# Shaping a minibinder against a phage head-tail adaptor

The target is a phage head-tail adaptor from the Terrabacteria group, or possibly one domain of it. The site considered here spans strands, loops and a short helical stretch, with a mixture of nonpolar, polar and charged side chains.

Target sequence: MALNKFSPEQFNRQAQFGTALPTINPNTGASGTQFKPQFVLWCMPYTRTNTQNVSLLGTDFEDTIQIVIRHNPLIDKGLLVQYQDQLYQIVNLSLDDSNQIVTYDILTLQINERVGKKHG

Our starting design is a 70-residue minibinder: SRERAELYAELLIEFEERPVNMTDPEDLREAHRLMDALERAIEAGDERAAERAARRIERFMREFARRQAQ

Structure prediction before any mutation:
Amino acid sequence: MALNKFSPEQFNRQAQFGTALPTINPNTGASGTQFKPQFVLWCMPYTRTNTQNVSLLGTDFEDTIQIVIRHNPLIDKGLLVQYQDQLYQIVNLSLDDSNQIVTYDILTLQINERVGKKHG
Amino acid sequence: SRERAELYAELLIEFEERPVNMTDPEDLREAHRLMDALERAIEAGDERAAERAARRIERFMREFARRQAQ
């Protein structure tokens, strides 16, 4: 099916997966959070059609992006993802139900504006 | 067999979970190339090629670890 059209060489980007840890800015005393990466996976960007993008206008998913990873049992929606110098939360995980030996998942990512934000 | 192919697929996932400290572009390129070779062998059902690719990945990771210890 369509999921078998991914070739290994397309997975040439990296995404860091991890959690948020609380922090205190030592210069100002301000509280915040910091992303703590736990592992890295190779991934590829998944390009939505123009029709798909238009259908998302005005919804909570308007500013989301999608990436593809090889199916990995460590992934769940509680993880944060750092990708291309931006921090995201996982708002959807589309699993591949095919009977293939190697399968792929599509992650829908939304910018996380609360963790790792720095002034300047 | 399918059981062996699934074993190599689990190994592919394990090797893909890269440590955060592998940052040298040459290392990342080589690791990616070796992963590609293993996945292609799995998809082709070529157990000999899958075994060769897995051994090359293991050697690469040993050499990476040795360089980090120096």

Each step makes one replacement in the working design, the best variant so far, and compares the result with it. Every gain, loss and neutral effect below is a computational estimate rather than a measurement, as is every structure.

## 1. M35Y

Problem: What happens if M35, in the binder's second helix, becomes a bulkier, aromatic tyrosine?

Solution: M35Y is a poorer predicted binder. Neither it nor the starting design can be placed reliably on the target, so contacts cannot tell us why. We keep methionine.

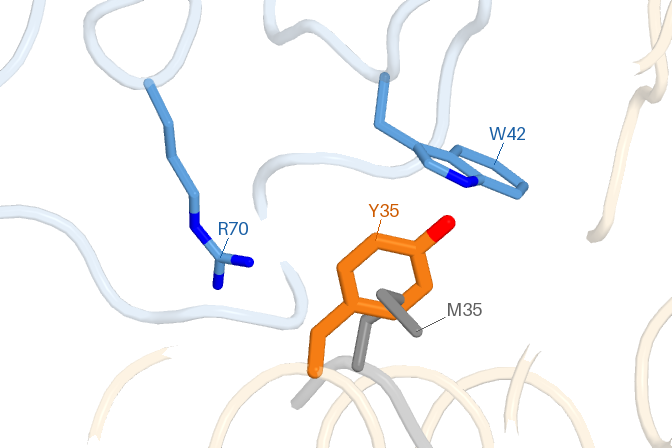
M35Y is shown with the old side chain in gray, the new one in orange, and target residues W42 and R70 in blue. In every panel, a dashed line is a polar contact in that particular model; the description keeps to bonds found in a majority of the models.

## 2. E39R

Problem: Suppose we reverse a charge one turn further along that helix. How does E39R fare?

Solution: Predicted binding is weaker. A long, positive side chain replaces an acidic one, but with both placements uncertain, we cannot blame any particular charge pairing. E39 stays.

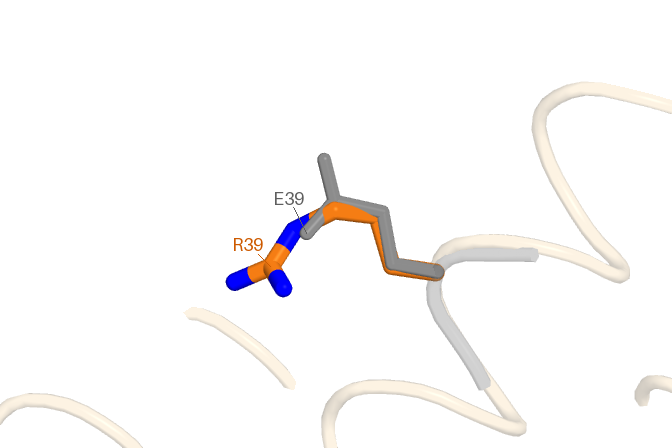
E39R is shown with the old binder laid onto the new pose and no target residue near enough to draw.

## 3. H32Y

Problem: Also in the second helix, H32Y exchanges a small polar ring for a larger one. What would you expect?

Solution: The variant is predicted to bind more weakly. Its position on the target is unresolved, which leaves the cause open, and we retain histidine.

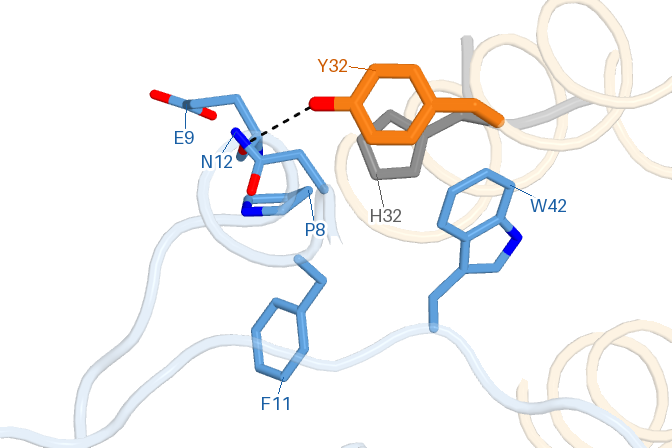
H32Y appears with target residues P8, E9, F11, N12 and W42.

## 4. E16L

Problem: Now turn to the binder's first helix. What does E16L, which trades a carboxylate for branched hydrocarbon, do?

Solution: It brings a predicted loss. Neither version has a trustworthy interface to inspect, and the starting design remains our working design.

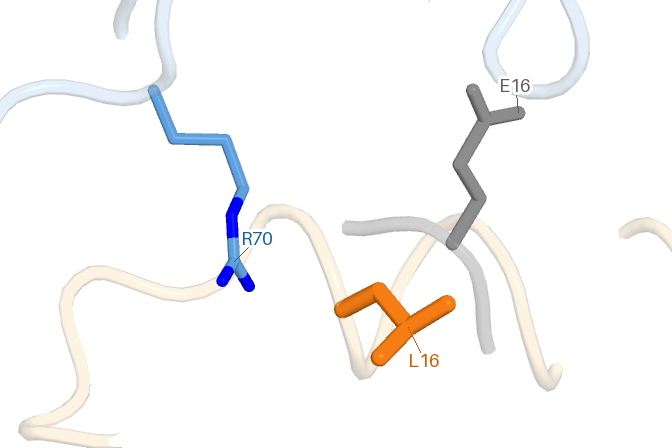
E16L is drawn with target R70, the old binder superimposed on the new pose.

## 5. R2S

Problem: Near the start of that helix, R2S puts a small, neutral serine in place of arginine. Does it matter?

Solution: It does: predicted binding weakens. With the docking still uncertain, we cannot separate an effect on the interface from one on the helix itself. R2 stays.

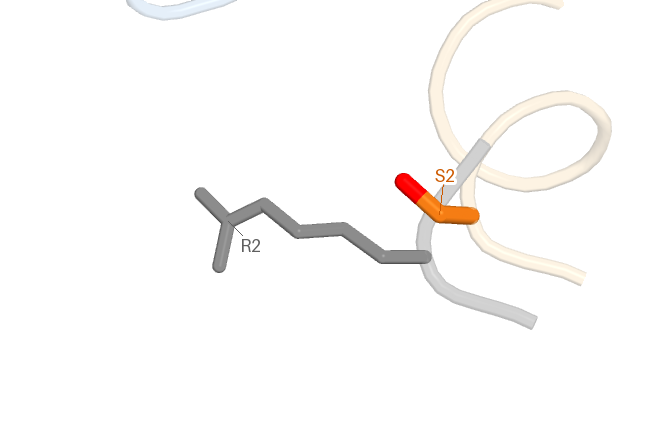
R2S is shown with the old binder overlaid on the new pose; no target residue lies close enough to appear.

## 6. E16W

Problem: Return to binder position 16. How does the broad indole ring of E16W compare with glutamate?

Solution: Like the leucine variant, this is a poorer predicted binder. Again there is no dependable geometry to explain the result, and we keep glutamate.

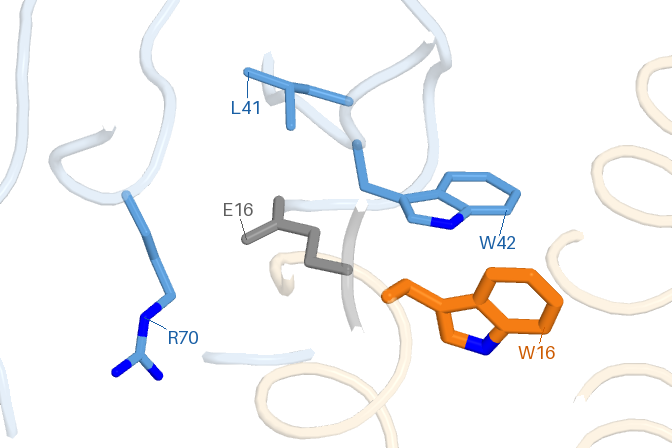
E16W appears beside target residues L41, W42 and R70.

## 7. D36V

Problem: In the second helix, D36V replaces a short acid with a nonpolar side chain of similar size. Which way does the prediction move?

Solution: The variant is predicted to bind far more tightly. Where the starting design has no reliable placement, this one settles onto the target with V36 against target P8 and E9.

Valine plausibly suits the nonpolar proline ring, whereas an aspartate in the same spot could be repelled by target E9. That is an inference, since we have no dependable view of the aspartate. D36V enters the working design.

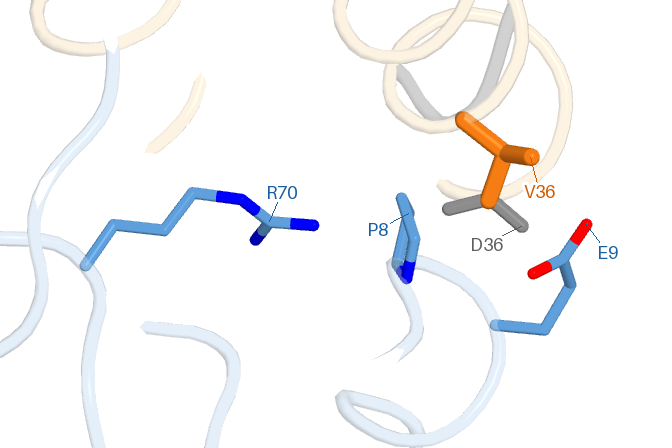
D36V is shown with target residues P8, E9 and R70.

## 8. E17A

Problem: Binder E17 lies in the loop just after the first helix. What follows if we trim it to alanine?

Solution: E17A gives a predicted gain. The glutamate rests against target L41, N72 and L74 and hydrogen-bonds to N72, while alanine only grazes those residues and target F39 and V40. Elsewhere, binder M35 comes into contact with target R70.

The patch beside position 17 is mostly hydrophobic, so stripping water from a carboxylate there may cost more than the hydrogen bond repays. A smaller residue may also let the binder seat better. We carry E17A forward.

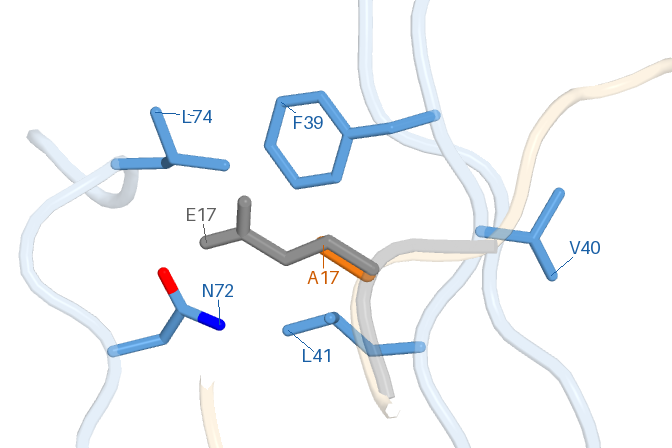
E17A is drawn among target residues F39, V40, L41, N72 and L74.

## 9. A17L

Problem: What if the same loop position carries a larger hydrophobic side chain, as in A17L?

Solution: Predicted binding is weaker. Leucine makes fuller contact than alanine with target F39, L41 and L74, and binder V20 also meets target F39. These added contacts do not explain the loss; perhaps the bulk is awkward for the loop to accommodate. Alanine stays.

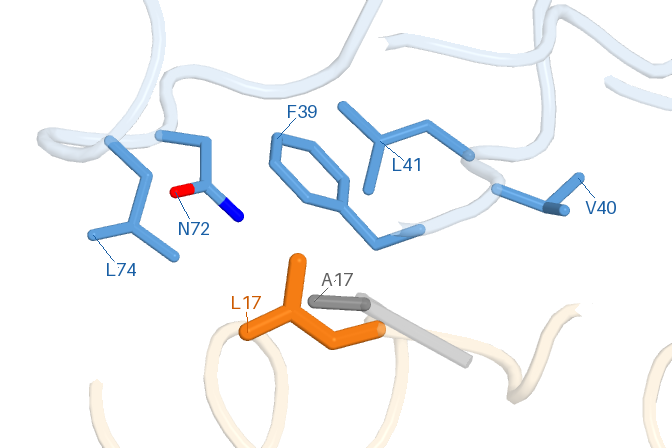
A17L appears with target residues F39, V40, L41, N72 and L74.

## 10. E39Q

Problem: In the second helix, E39Q preserves the side chain's shape while removing its charge. What is that charge worth?

Solution: Predicted binding is about the same. Both residues lie against target P8, R70 and V102 and hydrogen-bond to target Y104, and the salt bridge to R70 becomes a hydrogen bond. Binder I13 loses its packing against target N72, and binder E43 its hydrogen bond to target N4.

A neutral polar group apparently serves about as well as the acid. The working design keeps E39.

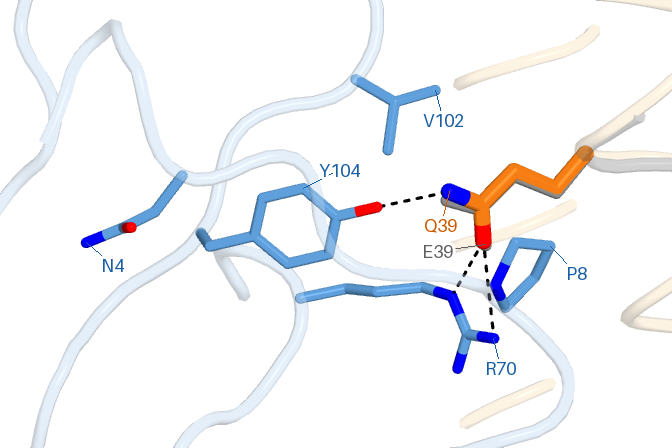
E39Q is shown with target residues N4, P8, R70, V102 and Y104.

## 11. M35E

Problem: M35E puts a negative charge at a nonpolar position in the second helix. How does the design respond?

Solution: There is little predicted change. Methionine nestles against target W42 and R70, while glutamate hydrogen-bonds to the former and forms a salt bridge with the latter. The backbone of binder I13 gains a hydrogen bond to target N72, and binder E43 loses its bond to target N4.

Polar interactions seem to compensate for the lost packing, since tryptophan and arginine each offer both nonpolar surface and hydrogen-bond donors. We keep M35.

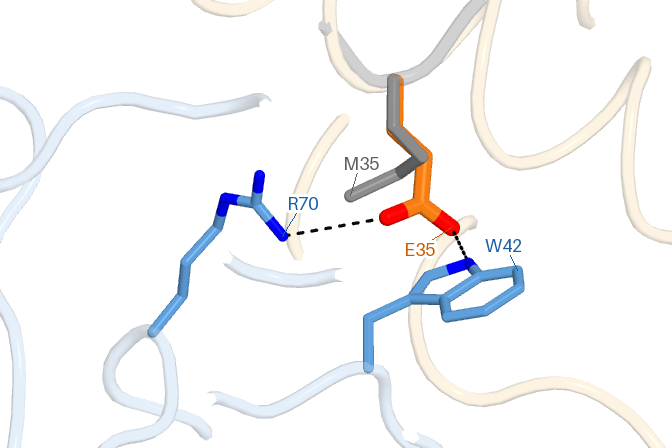
M35E is drawn beside target residues W42 and R70.

## 12. E16V

Problem: Consider an acid-to-valine replacement in the first helix. What does E16V do?

Solution: It causes a large predicted loss. Binder E16 lies against target L41 and R70, forms a salt bridge with R70 and hydrogen-bonds to the backbone of target W42. Valine retains only the packing against R70. Other contacts disappear too: binder R2 with target N99, binder A5 with target I101, and binder L28 with target Q14.

The carboxylate probably anchors the wider interface, which would also fit the earlier leucine and tryptophan results. We set valine aside.

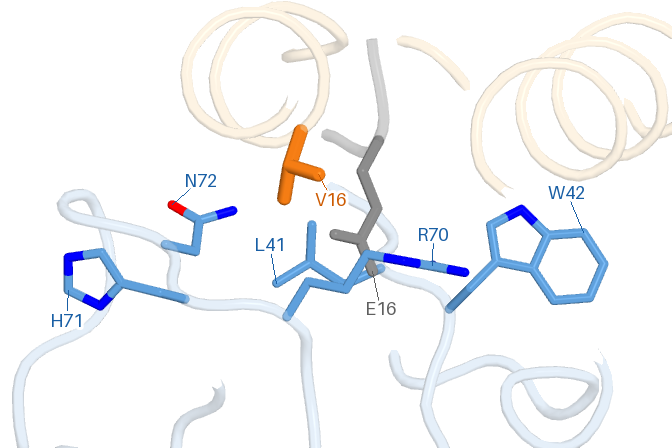
E16V appears with target residues L41, W42, R70, H71 and N72.

## 13. E16D

Problem: E16D keeps the acid but shortens it by one methylene group. What is your prediction?

Solution: This variant is a better predicted binder. Aspartate gives up the packing against target L41 and R70, yet preserves the salt bridge to R70 and the hydrogen bond to the target's W42 backbone. The backbone of binder I13 gains a hydrogen bond to target N72, while binder E43 loses its bond to target N4.

Those last changes also occur in step 11 without benefit, so they are unlikely to be the whole reason. The shorter, less flexible acid may simply hold its partners in a better geometry. E16D joins the working design.

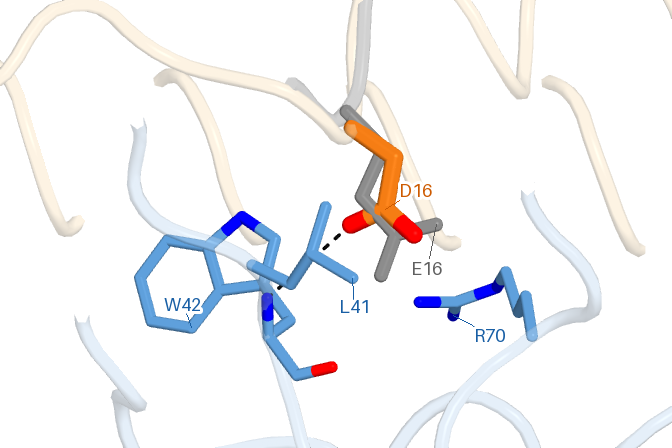
E16D is shown with target residues L41, W42 and R70.

## 14. A17F

Problem: With aspartate now next door, how does the loop take an aromatic ring, A17F?

Solution: The variant is predicted to bind more weakly. Phenylalanine presses against target F39, L41 and L74, which alanine merely brushes. Binder L12, R18 and H32 gain contacts with target R70, Q14 and the E9 backbone, respectively. However, binder E6 leaves target I101, and binder I13 loses both its packing and its hydrogen bond with target N72.

Bulk here seems to shift the interface unfavorably, consistent with the leucine result. We retain alanine.

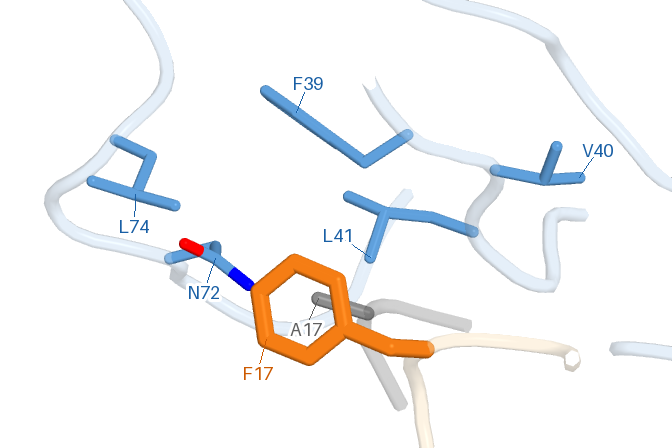
A17F is drawn among target residues F39, V40, L41, N72 and L74.

## 15. H32R

Problem: In the second helix, H32R swaps a compact ring for a long, positive side chain. What changes?

Solution: Predicted binding holds roughly steady. Histidine touches target E9, N12 and W42 and hydrogen-bonds to the backbone of target F11. Arginine keeps the N12 and W42 contacts but bonds to the E9 backbone instead, and binder E6 loses touch with target I101.

One backbone partner appears to substitute for another. H32 stays.

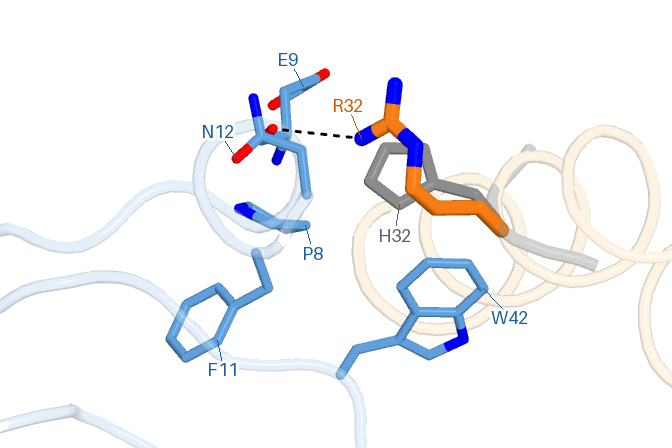
H32R appears with target residues P8, E9, F11, N12 and W42.

## 16. M35Y

Problem: The working design has changed since step 1. How does M35Y fare in the second helix now?

Solution: Once more, predicted binding is weaker. Methionine now rests against target R70, whereas tyrosine lies against target W42. Binder A17 gains contact with target F39, but binder D16 loses its hydrogen bond to the target's W42 backbone.

The rigid ring may disturb that nearby anchor in a way that flexible methionine and glutamate do not. We keep methionine.

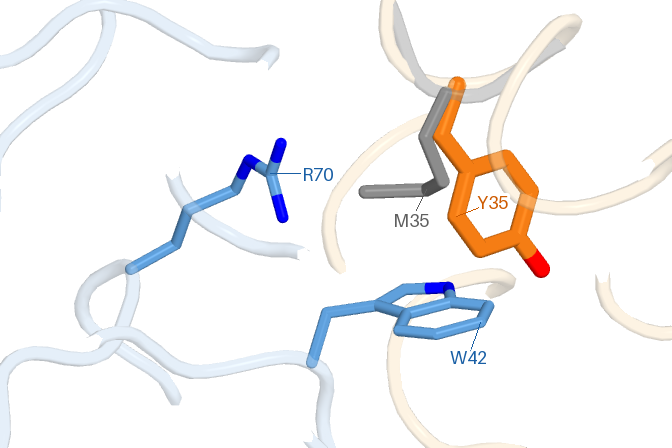
M35Y is shown beside target residues W42 and R70.

## 17. E39L

Problem: E39L makes this second-helix side chain entirely nonpolar. Where does that leave the design?

Solution: It is a poorer predicted binder. Leucine keeps the contact with target P8 and adds target V102, but cannot form glutamate's salt bridge to target R70 or its hydrogen bond to target Y104. Binder I13 gains contact with target P73, while binder A5 and E6 leave target I101 and binder D16 loses its bond to the target's W42 backbone.

Since glutamine is tolerated and arginine fares poorly, the useful feature is probably the ability to accept hydrogen bonds. E39 stays.

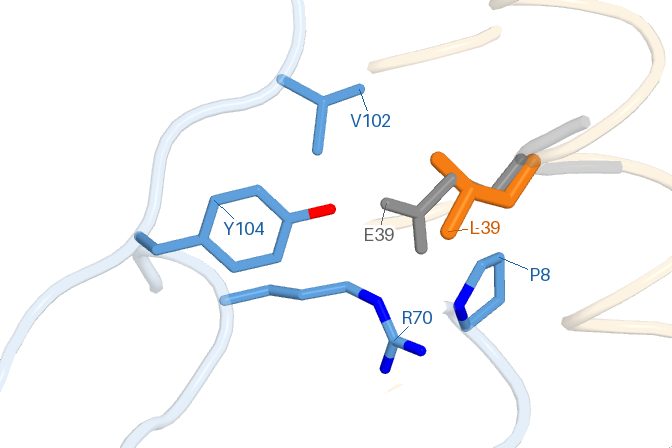
E39L is drawn with target residues P8, R70, V102 and Y104.

## What does this target want from a binder?

The best design in the series combines D36V, E17A and E16D. It has a confidently modelled interface and is predicted to bind far more tightly than the start.

Final sequence: SRERAELYAELLIEFDARPVNMTDPEDLREAHRLMVALERAIEAGDERAAERAARRIERFMREFARRQAQ

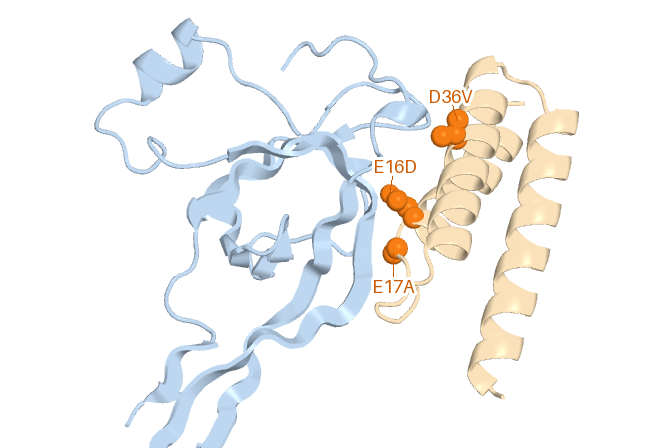
The whole final complex is shown with the target in pale blue, the binder in pale orange, and the side chains that differ from the start as orange spheres.

The predictions favor polar partners around target R70. Binder position 16 does best with an acid, preferably aspartate, that reaches both R70 and the target's W42 backbone. Binder position 39 suits glutamate or glutamine, engaging target R70 and Y104. Beside target P8 and E9, valine is strongly favored over aspartate at binder position 36. At binder position 17, small alanine does best despite its hydrophobic surroundings. There is some latitude at binder positions 35, for methionine or glutamate, and 32, for histidine or arginine.

Binder R2, preferred to serine in the starting design, hydrogen-bonds to target N99 in the final model. Other modelled contacts are untested by replacement. Binder A5, E6, L12 and I42 cover target I101 and V102, and binder I13 meets target R70 and N72. Binder R18, V20 and L28 line the target strand from P37 to W42, while binder R40 forms a salt bridge with target E9.

The predictions argue against nonpolar residues at binder position 16, bulk at 17, tyrosine at 32 or 35, and leucine or arginine at 39. They favor preserving the polar anchors and matching side-chain size to each spot over simply adding contact.